Side-chain replacements in a minibinder for a RelE/ParE family toxin

The target was a type II toxin-antitoxin system RelE/ParE family toxin from Gammaproteobacteria, possibly a single domain of it.

Target sequence: MGNQSTTIRITKTFDNTVDSAISHLALYTNEDDVIDRVIALINHFETHVLDNPYIYSRCIELTQLGVASVREFNYDGFRILYEVQKNRDDSLTIEVLLLLLQNQSIQNQLIEHCLLYK

Starting binder sequence: DLFFLNLFVNNPTLTRLYFKRIKNGKVEPEVAEEFVKQVKEVAKKKDDKDFLEFIEKREKELEEKGLIKKQ

Every structure and binding outcome here is a prediction, with no experimental measurement behind it.

The first trial gave the binder isoleucine in place of both Leu5 and Leu7 in its first helix, and glutamate in place of Lys26 in a loop. The calculation disfavored this set. Isoleucine branches close to the backbone and suits helices less well than leucine, while glutamate reversed a charge. Neither the starting design nor this variant had a reliable placement on the target, so contacts could not explain the result.

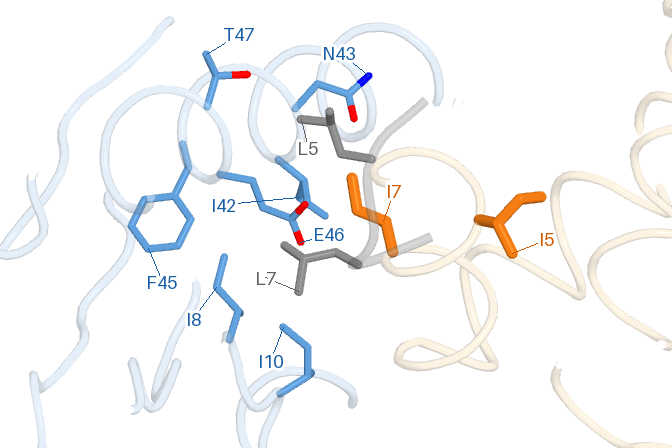
Isoleucine in place of binder Leu5 and Leu7 near target Ile42, Asn43 and Glu46, with old side chains in gray, new ones in orange and target residues in blue. In every panel, a dashed line is a polar contact in that particular model; a bond that most other predictions lack is treated as absent in the text.

The second trial put tryptophan in place of Asn6 in the first helix and arginine in place of Lys20 in the second. The outcome was a predicted loss. One replacement added a bulky ring and the other preserved a positive charge, but the binding arrangement remained too uncertain to interpret either.

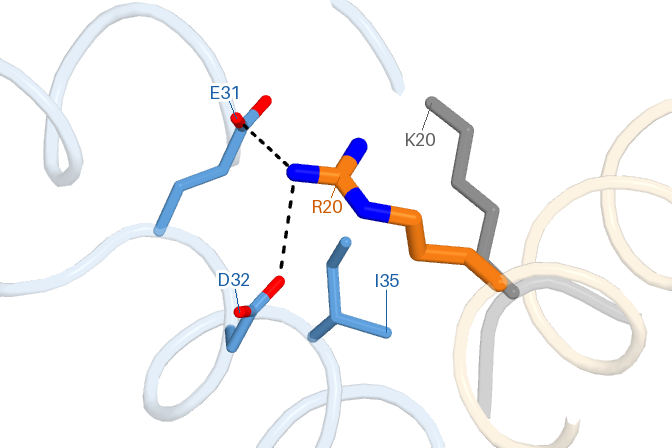
Arginine in place of binder Lys20, with target Glu31, Asp32 and Ile35.

With arginine in place of Leu5 and valine in place of Phe8, the third trial was computed to be roughly neutral. The first helix became less hydrophobic, yet the binder still found no definite position. The starting sequence remained the best design so far.

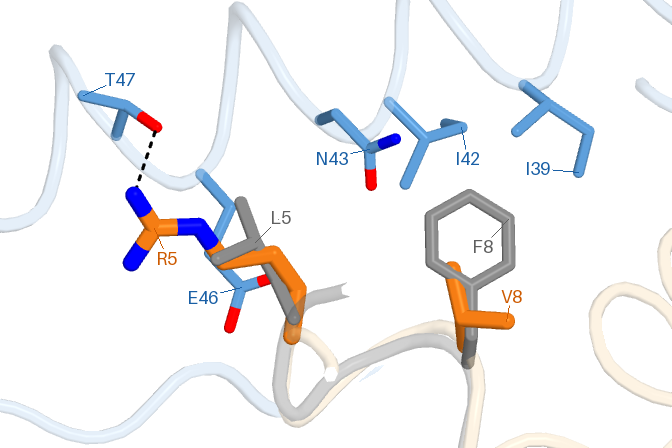
Arginine in place of binder Leu5 and valine in place of Phe8, with target Ile39, Ile42, Asn43 and Glu46.

The fourth trial combined methionine in place of Phe8, glutamine in place of Leu17 and arginine in place of Lys20. It was computed to be unfavorable. An aromatic ring was gone and the second helix had become more polar, though there were no dependable contacts to connect either change to the result.

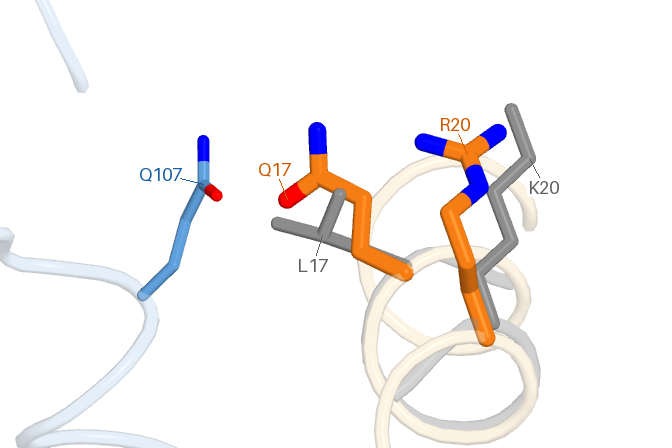
Glutamine in place of binder Leu17 and arginine in place of Lys20, with target Gln107 and the old binder overlaid on the new pose.

Asparagine in place of Leu5 and glutamate in place of Lys26 made up the fifth trial, which the calculation disfavored. Asparagine is a poor helix former, and the charge reversal had now appeared in two unfavorable sets. With the placement unresolved and neither tested alone, both were only suspects.

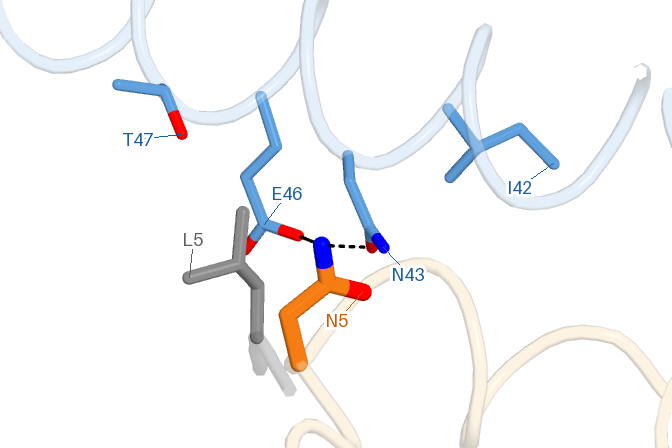
Asparagine in place of binder Leu5, with target Ile42, Asn43, Glu46 and Thr47.

The sixth trial used isoleucine in place of Leu7, alanine in place of Tyr18 and phenylalanine in place of Arg21, for a predicted loss. The second helix lost an aromatic ring at one position and gained one about a turn later. No trustworthy interface emerged to show why this mattered.

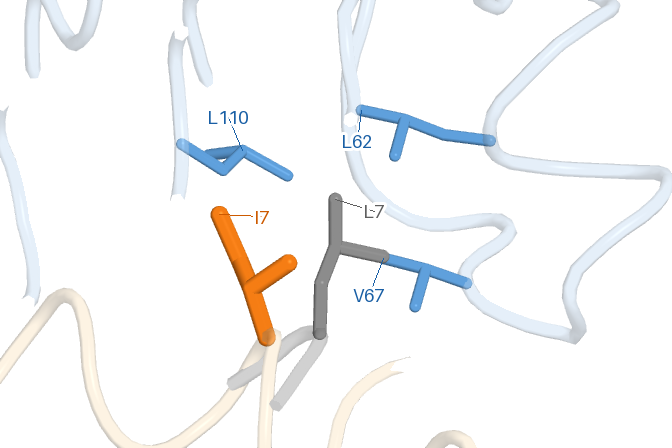
Isoleucine in place of binder Leu7, with target Leu62, Val67 and Leu110 and the old binder overlaid on the new pose.

In the seventh trial, histidine in place of Leu5, methionine in place of Asn11 and tyrosine in place of Thr13 were computed to be unfavorable. The last two enlarged small polar residues where the first helix led into the second. Once more, the model could not locate the binder with certainty.

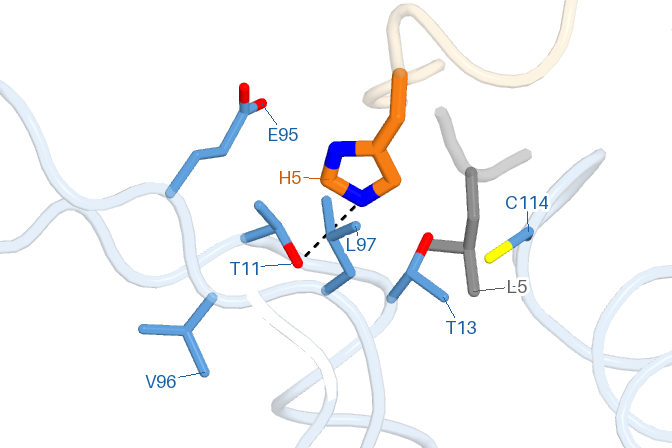
Histidine in place of binder Leu5, with target Thr11, Thr13, Glu95 and Leu97 and the old binder overlaid on the new pose.

The eighth trial introduced arginine in place of Leu7 and aspartate in place of Leu17, and was disfavored by the calculation. Each helix traded a hydrophobic side chain for a charged one that would be costly to bury, although the uncertain placement left that explanation untested.

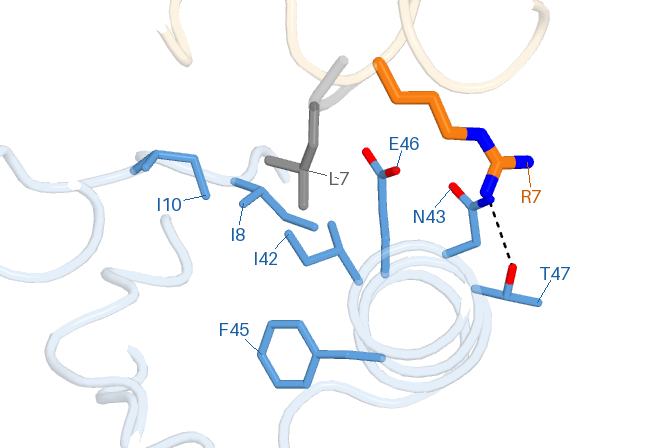
Arginine in place of binder Leu7, with target Ile8, Ile10, Ile42 and Glu46.

The ninth trial placed serine in place of Glu28, in a loop, and lysine in place of Glu53, in the fourth helix. This was a predicted gain, and both were carried forward. The binder now took a defined position, with its first two helices against the target. Neither new residue made lasting contact with the target, so the effect was presumably indirect. Making the binder less negative may have helped it approach a surface bearing several acidic residues.

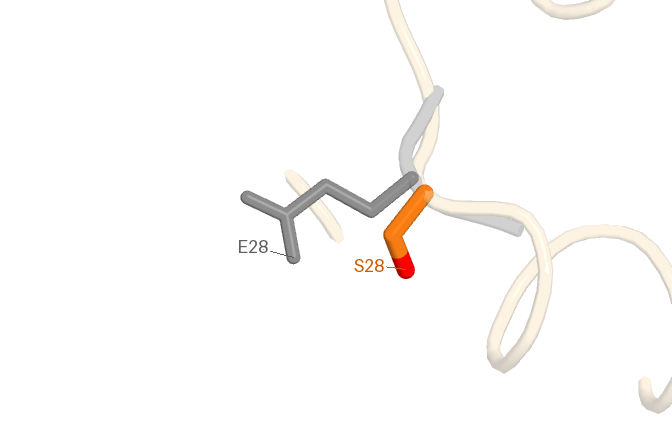
Serine in place of binder Glu28, with no target residue near enough to be drawn.

Histidine in place of Asp1 and methionine in place of Leu17, the tenth trial, brought a large predicted loss. Asp1, at the binder's tip, had made no persistent contact, whereas Leu17 had rested against the target's Ile22, Ile35 and Ile39. The variant lost its defined position. Flexible methionine may have filled that hydrophobic patch less well than leucine, but the two replacements were not separated.

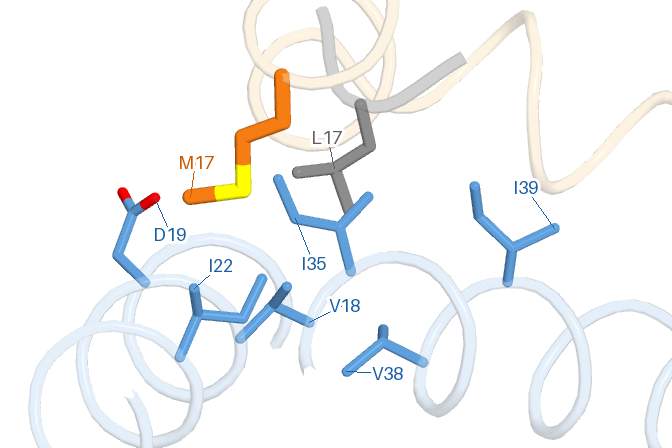
Methionine in place of binder Leu17, with target Ile22, Ile35 and Ile39.

In the eleventh trial, with phenylalanine in place of Leu5 and tryptophan in place of Phe51, the modelled interface deteriorated. Leu5 had lain against the target's Asn43 and Glu46, while Phe51, in the fourth helix, had no regular target partner. Larger side chains might have crowded the interface or the binder's own fold, but the new placement was too doubtful to tell.

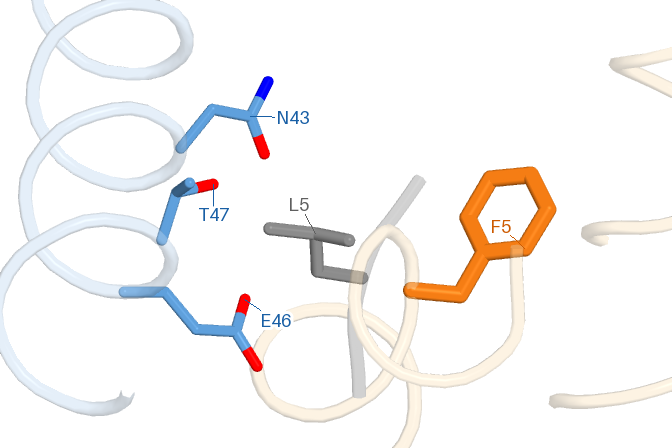
Phenylalanine in place of binder Leu5, with target Asn43, Glu46 and Thr47.

The twelfth trial paired tyrosine in place of Asn11 with isoleucine in place of Leu17, and the calculation disfavored it. Asn11, in the loop between the first two helices, had touched the target's Ile10, and Leu17 had covered the isoleucine patch. Neither contact could be established afterward. Tyrosine may have been too large for the loop, or the target's patch may have been sensitive to shape as well as hydrophobicity.

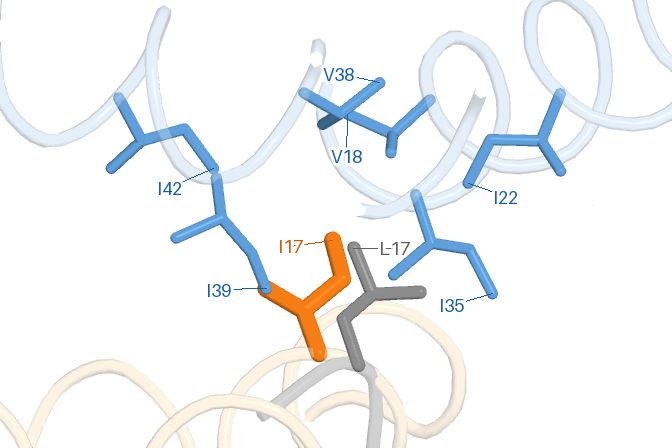
Isoleucine in place of binder Leu17, with target Val18, Ile22, Ile35 and Ile39.

Glutamate in place of Phe8, valine in place of Thr13 and asparagine in place of Arg21 gave a predicted loss in the thirteenth trial. Phe8 had covered the target's Ile39, Ile42 and Asn43, and Thr13 had sat against its Asp15. Arg21 had formed a salt bridge with target Asp36 and leaned on Ile39. The binder's position became uncertain, plausibly from putting a charge beside hydrophobic residues, removing a hydroxyl beside an aspartate, or giving up the salt bridge.

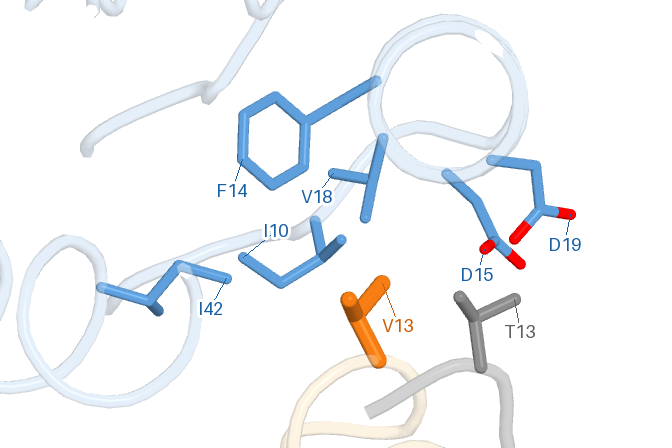
Valine in place of binder Thr13, with target Asp15, Val18 and Asp19.

The fourteenth trial, tyrosine in place of Leu14 with arginine in place of Lys20, was computed to be strongly unfavorable. These second-helix residues had met the target's Ile42 and Ile35 respectively, and the variant had no settled arrangement. Tyrosine may have been too bulky for the space beside Ile42. However, arginine at position 20 had also accompanied two earlier predicted losses, so it could not be assumed harmless.

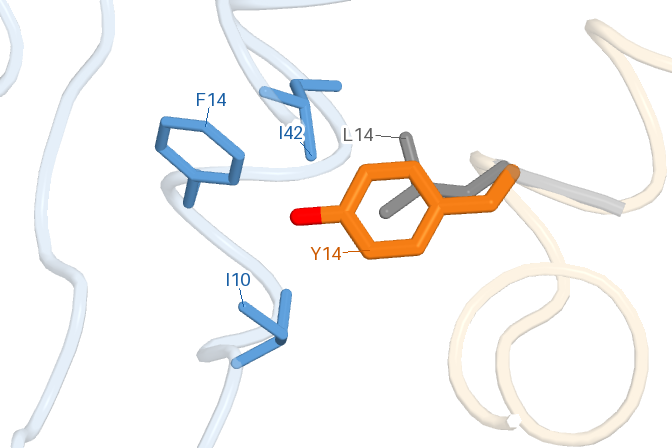
Tyrosine in place of binder Leu14, with target Ile10, Phe14 and Ile42.

The fifteenth trial brought histidine in place of Phe3, glutamate in place of Leu7 and lysine in place of Arg21. The modelled interface deteriorated. Phe3 had only grazed the target's Asn43, and lysine preserved the charge that had paired with target Asp36. Leu7, though, had nestled among the target's Ile8, Ile10, Ile42 and Glu46. A carboxylate would face hydrophobic neighbors and a like charge there, a plausible but unisolated reason why the binder no longer had a clear position.

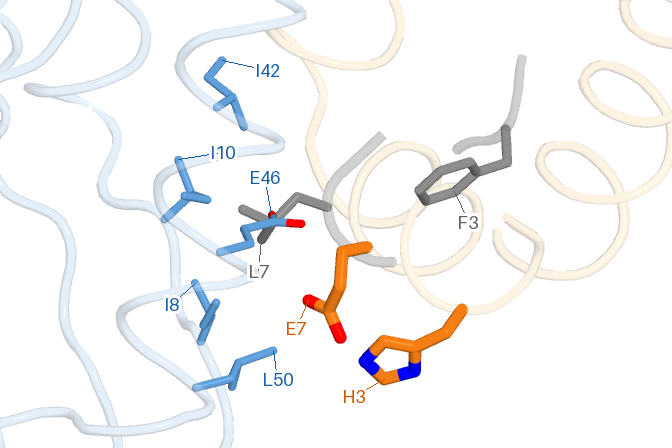
Glutamate in place of binder Leu7 and histidine in place of Phe3, with target Ile8, Ile10, Ile42 and Glu46.

The sixteenth trial put glutamine in place of Asn10 and glycine in place of Asn11. The modelled interface improved greatly, and this became the best design so far. Asn10, at the end of the first helix, had lacked a stable target contact. The longer Gln10 hydrogen-bonded to the backbone of Ile8 and Ile10 in a target strand and also lay against Ile10. Gly11 only brushed the target's Ile10 and Asp15, but its flexibility may have let the neighboring helices settle.

Elsewhere, binder Thr13 gained hydrogen bonds with target Asp15, and Phe4 met target Asn43. Binder Leu5 left the target's Asn43 and Glu46, and Leu7 left its Ile10. The new hydrogen bonds probably outweighed those losses, with the credit belonging to the pair of replacements.

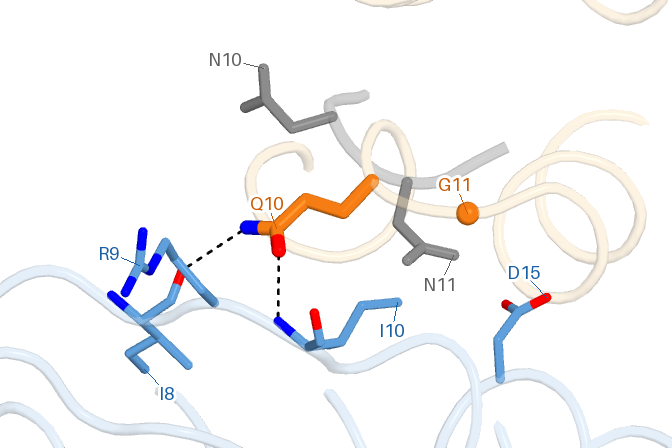
Glutamine in place of binder Asn10 and glycine in place of Asn11, with target Ile8, Arg9, Ile10 and Asp15.

The seventeenth trial combined glutamate in place of Phe8, glutamate in place of Gln10 and tryptophan in place of Phe51. The calculation strongly disfavored it. Phe8 had covered the target's Ile39 and Ile42, but Glu8 held no contact. Glu10 lost the backbone hydrogen bonds and merely skimmed target Lys12, consistent with a carboxylate lacking glutamine's ability to donate such bonds. Position 51 stayed out of the interface.

The binder also shifted. Its Phe3 reached the target's Ile42 and Glu46, its Phe4 left Asn43, and its Leu7 traded Ile42 and Glu46 for Ile10. These new contacts apparently could not compensate.

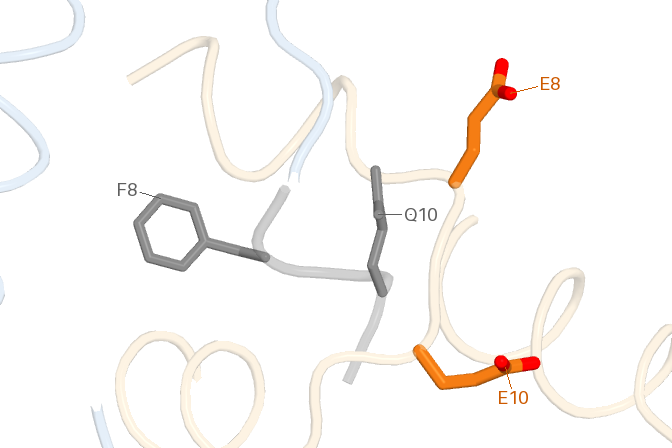
Glutamate in place of binder Gln10 and Phe8, with the old binder overlaid on the new pose and no target residue near enough to be drawn.

The eighteenth trial used serine in place of Phe4, histidine in place of Phe8 and tyrosine in place of Arg21. The calculation favored it, and all three were kept. In the opening loop, Phe4 had rested on target Asn43, whereas Ser4 hydrogen-bonded to target Glu46. His8 retained contact with the target's Ile39 and Ile42 and added a hydrogen bond to Asn43, suggesting that a polar ring suited this mixed surface. Arg21 had by then been resting only on target Ile39, and Tyr21 spanned both Ile39 and Asp36.

Binder Leu7 also reached target Phe45, Asn24 hydrogen-bonded to target Asp32, and Tyr18 picked up target Ile39 as Leu17 released it. No single replacement could be credited.

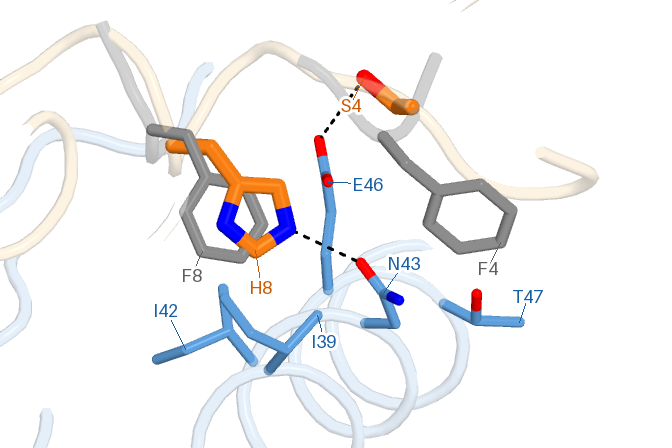
Histidine in place of binder Phe8 and serine in place of Phe4, with target Ile39, Ile42, Asn43 and Glu46.

That last variant was the best overall, with a large predicted gain over the start and a confidently modelled interface. It carried Ser4, His8, Gln10, Gly11, Tyr21, Ser28 and Lys53.

Final binder sequence: DLFSLNLHVQGPTLTRLYFKYIKNGKVSPEVAEEFVKQVKEVAKKKDDKDFLKFIEKREKELEEKGLIKKQ

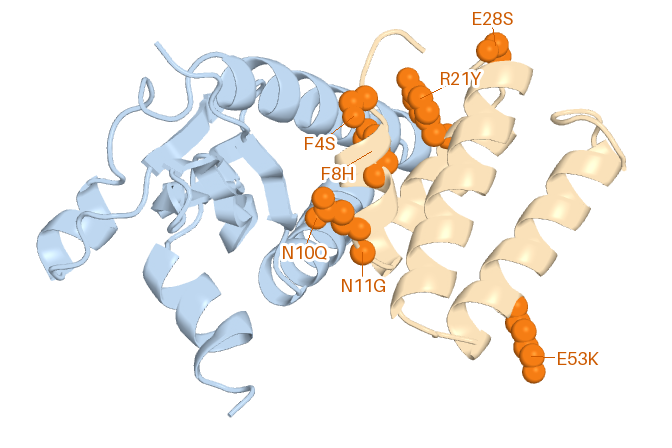
The whole final complex, with the target in pale blue, the binder in pale orange and side chains that differ from the start as orange spheres.

For this target, the predictions favor a hydrophobic center built from the binder's first two helices. Leu7 lay against the target's Ile8, Ile42, Phe45 and Glu46, Leu14 against its Ile10, Val18 and Ile42, and Leu17 against its Ile22 and Ile35. Rings at binder positions 8, 18 and 21 covered target Ile39, while Lys20 rested on Ile35.

Around that center, the predictions favor hydrogen-bonding side chains: glutamine at binder position 10 for the target's strand backbone, Thr13 for Asp15, histidine at 8 for Asn43, Ser4 and Asn6 for Glu46, and Asn24 for Asp32. Binder Lys26 supplied a positive charge for target Asp36, and flexible glycine at 11 accompanied the largest predicted gain.

The predictions argue against acidic residues at binder positions 7, 8, 10, 17 and 26, against a bulky ring at 14, and against even conservative replacements for Leu7, Leu17 or Lys20. Every trial changed several residues, and the early ones lacked a reliable structure, so these preferences apply more firmly to combinations than to any one side chain.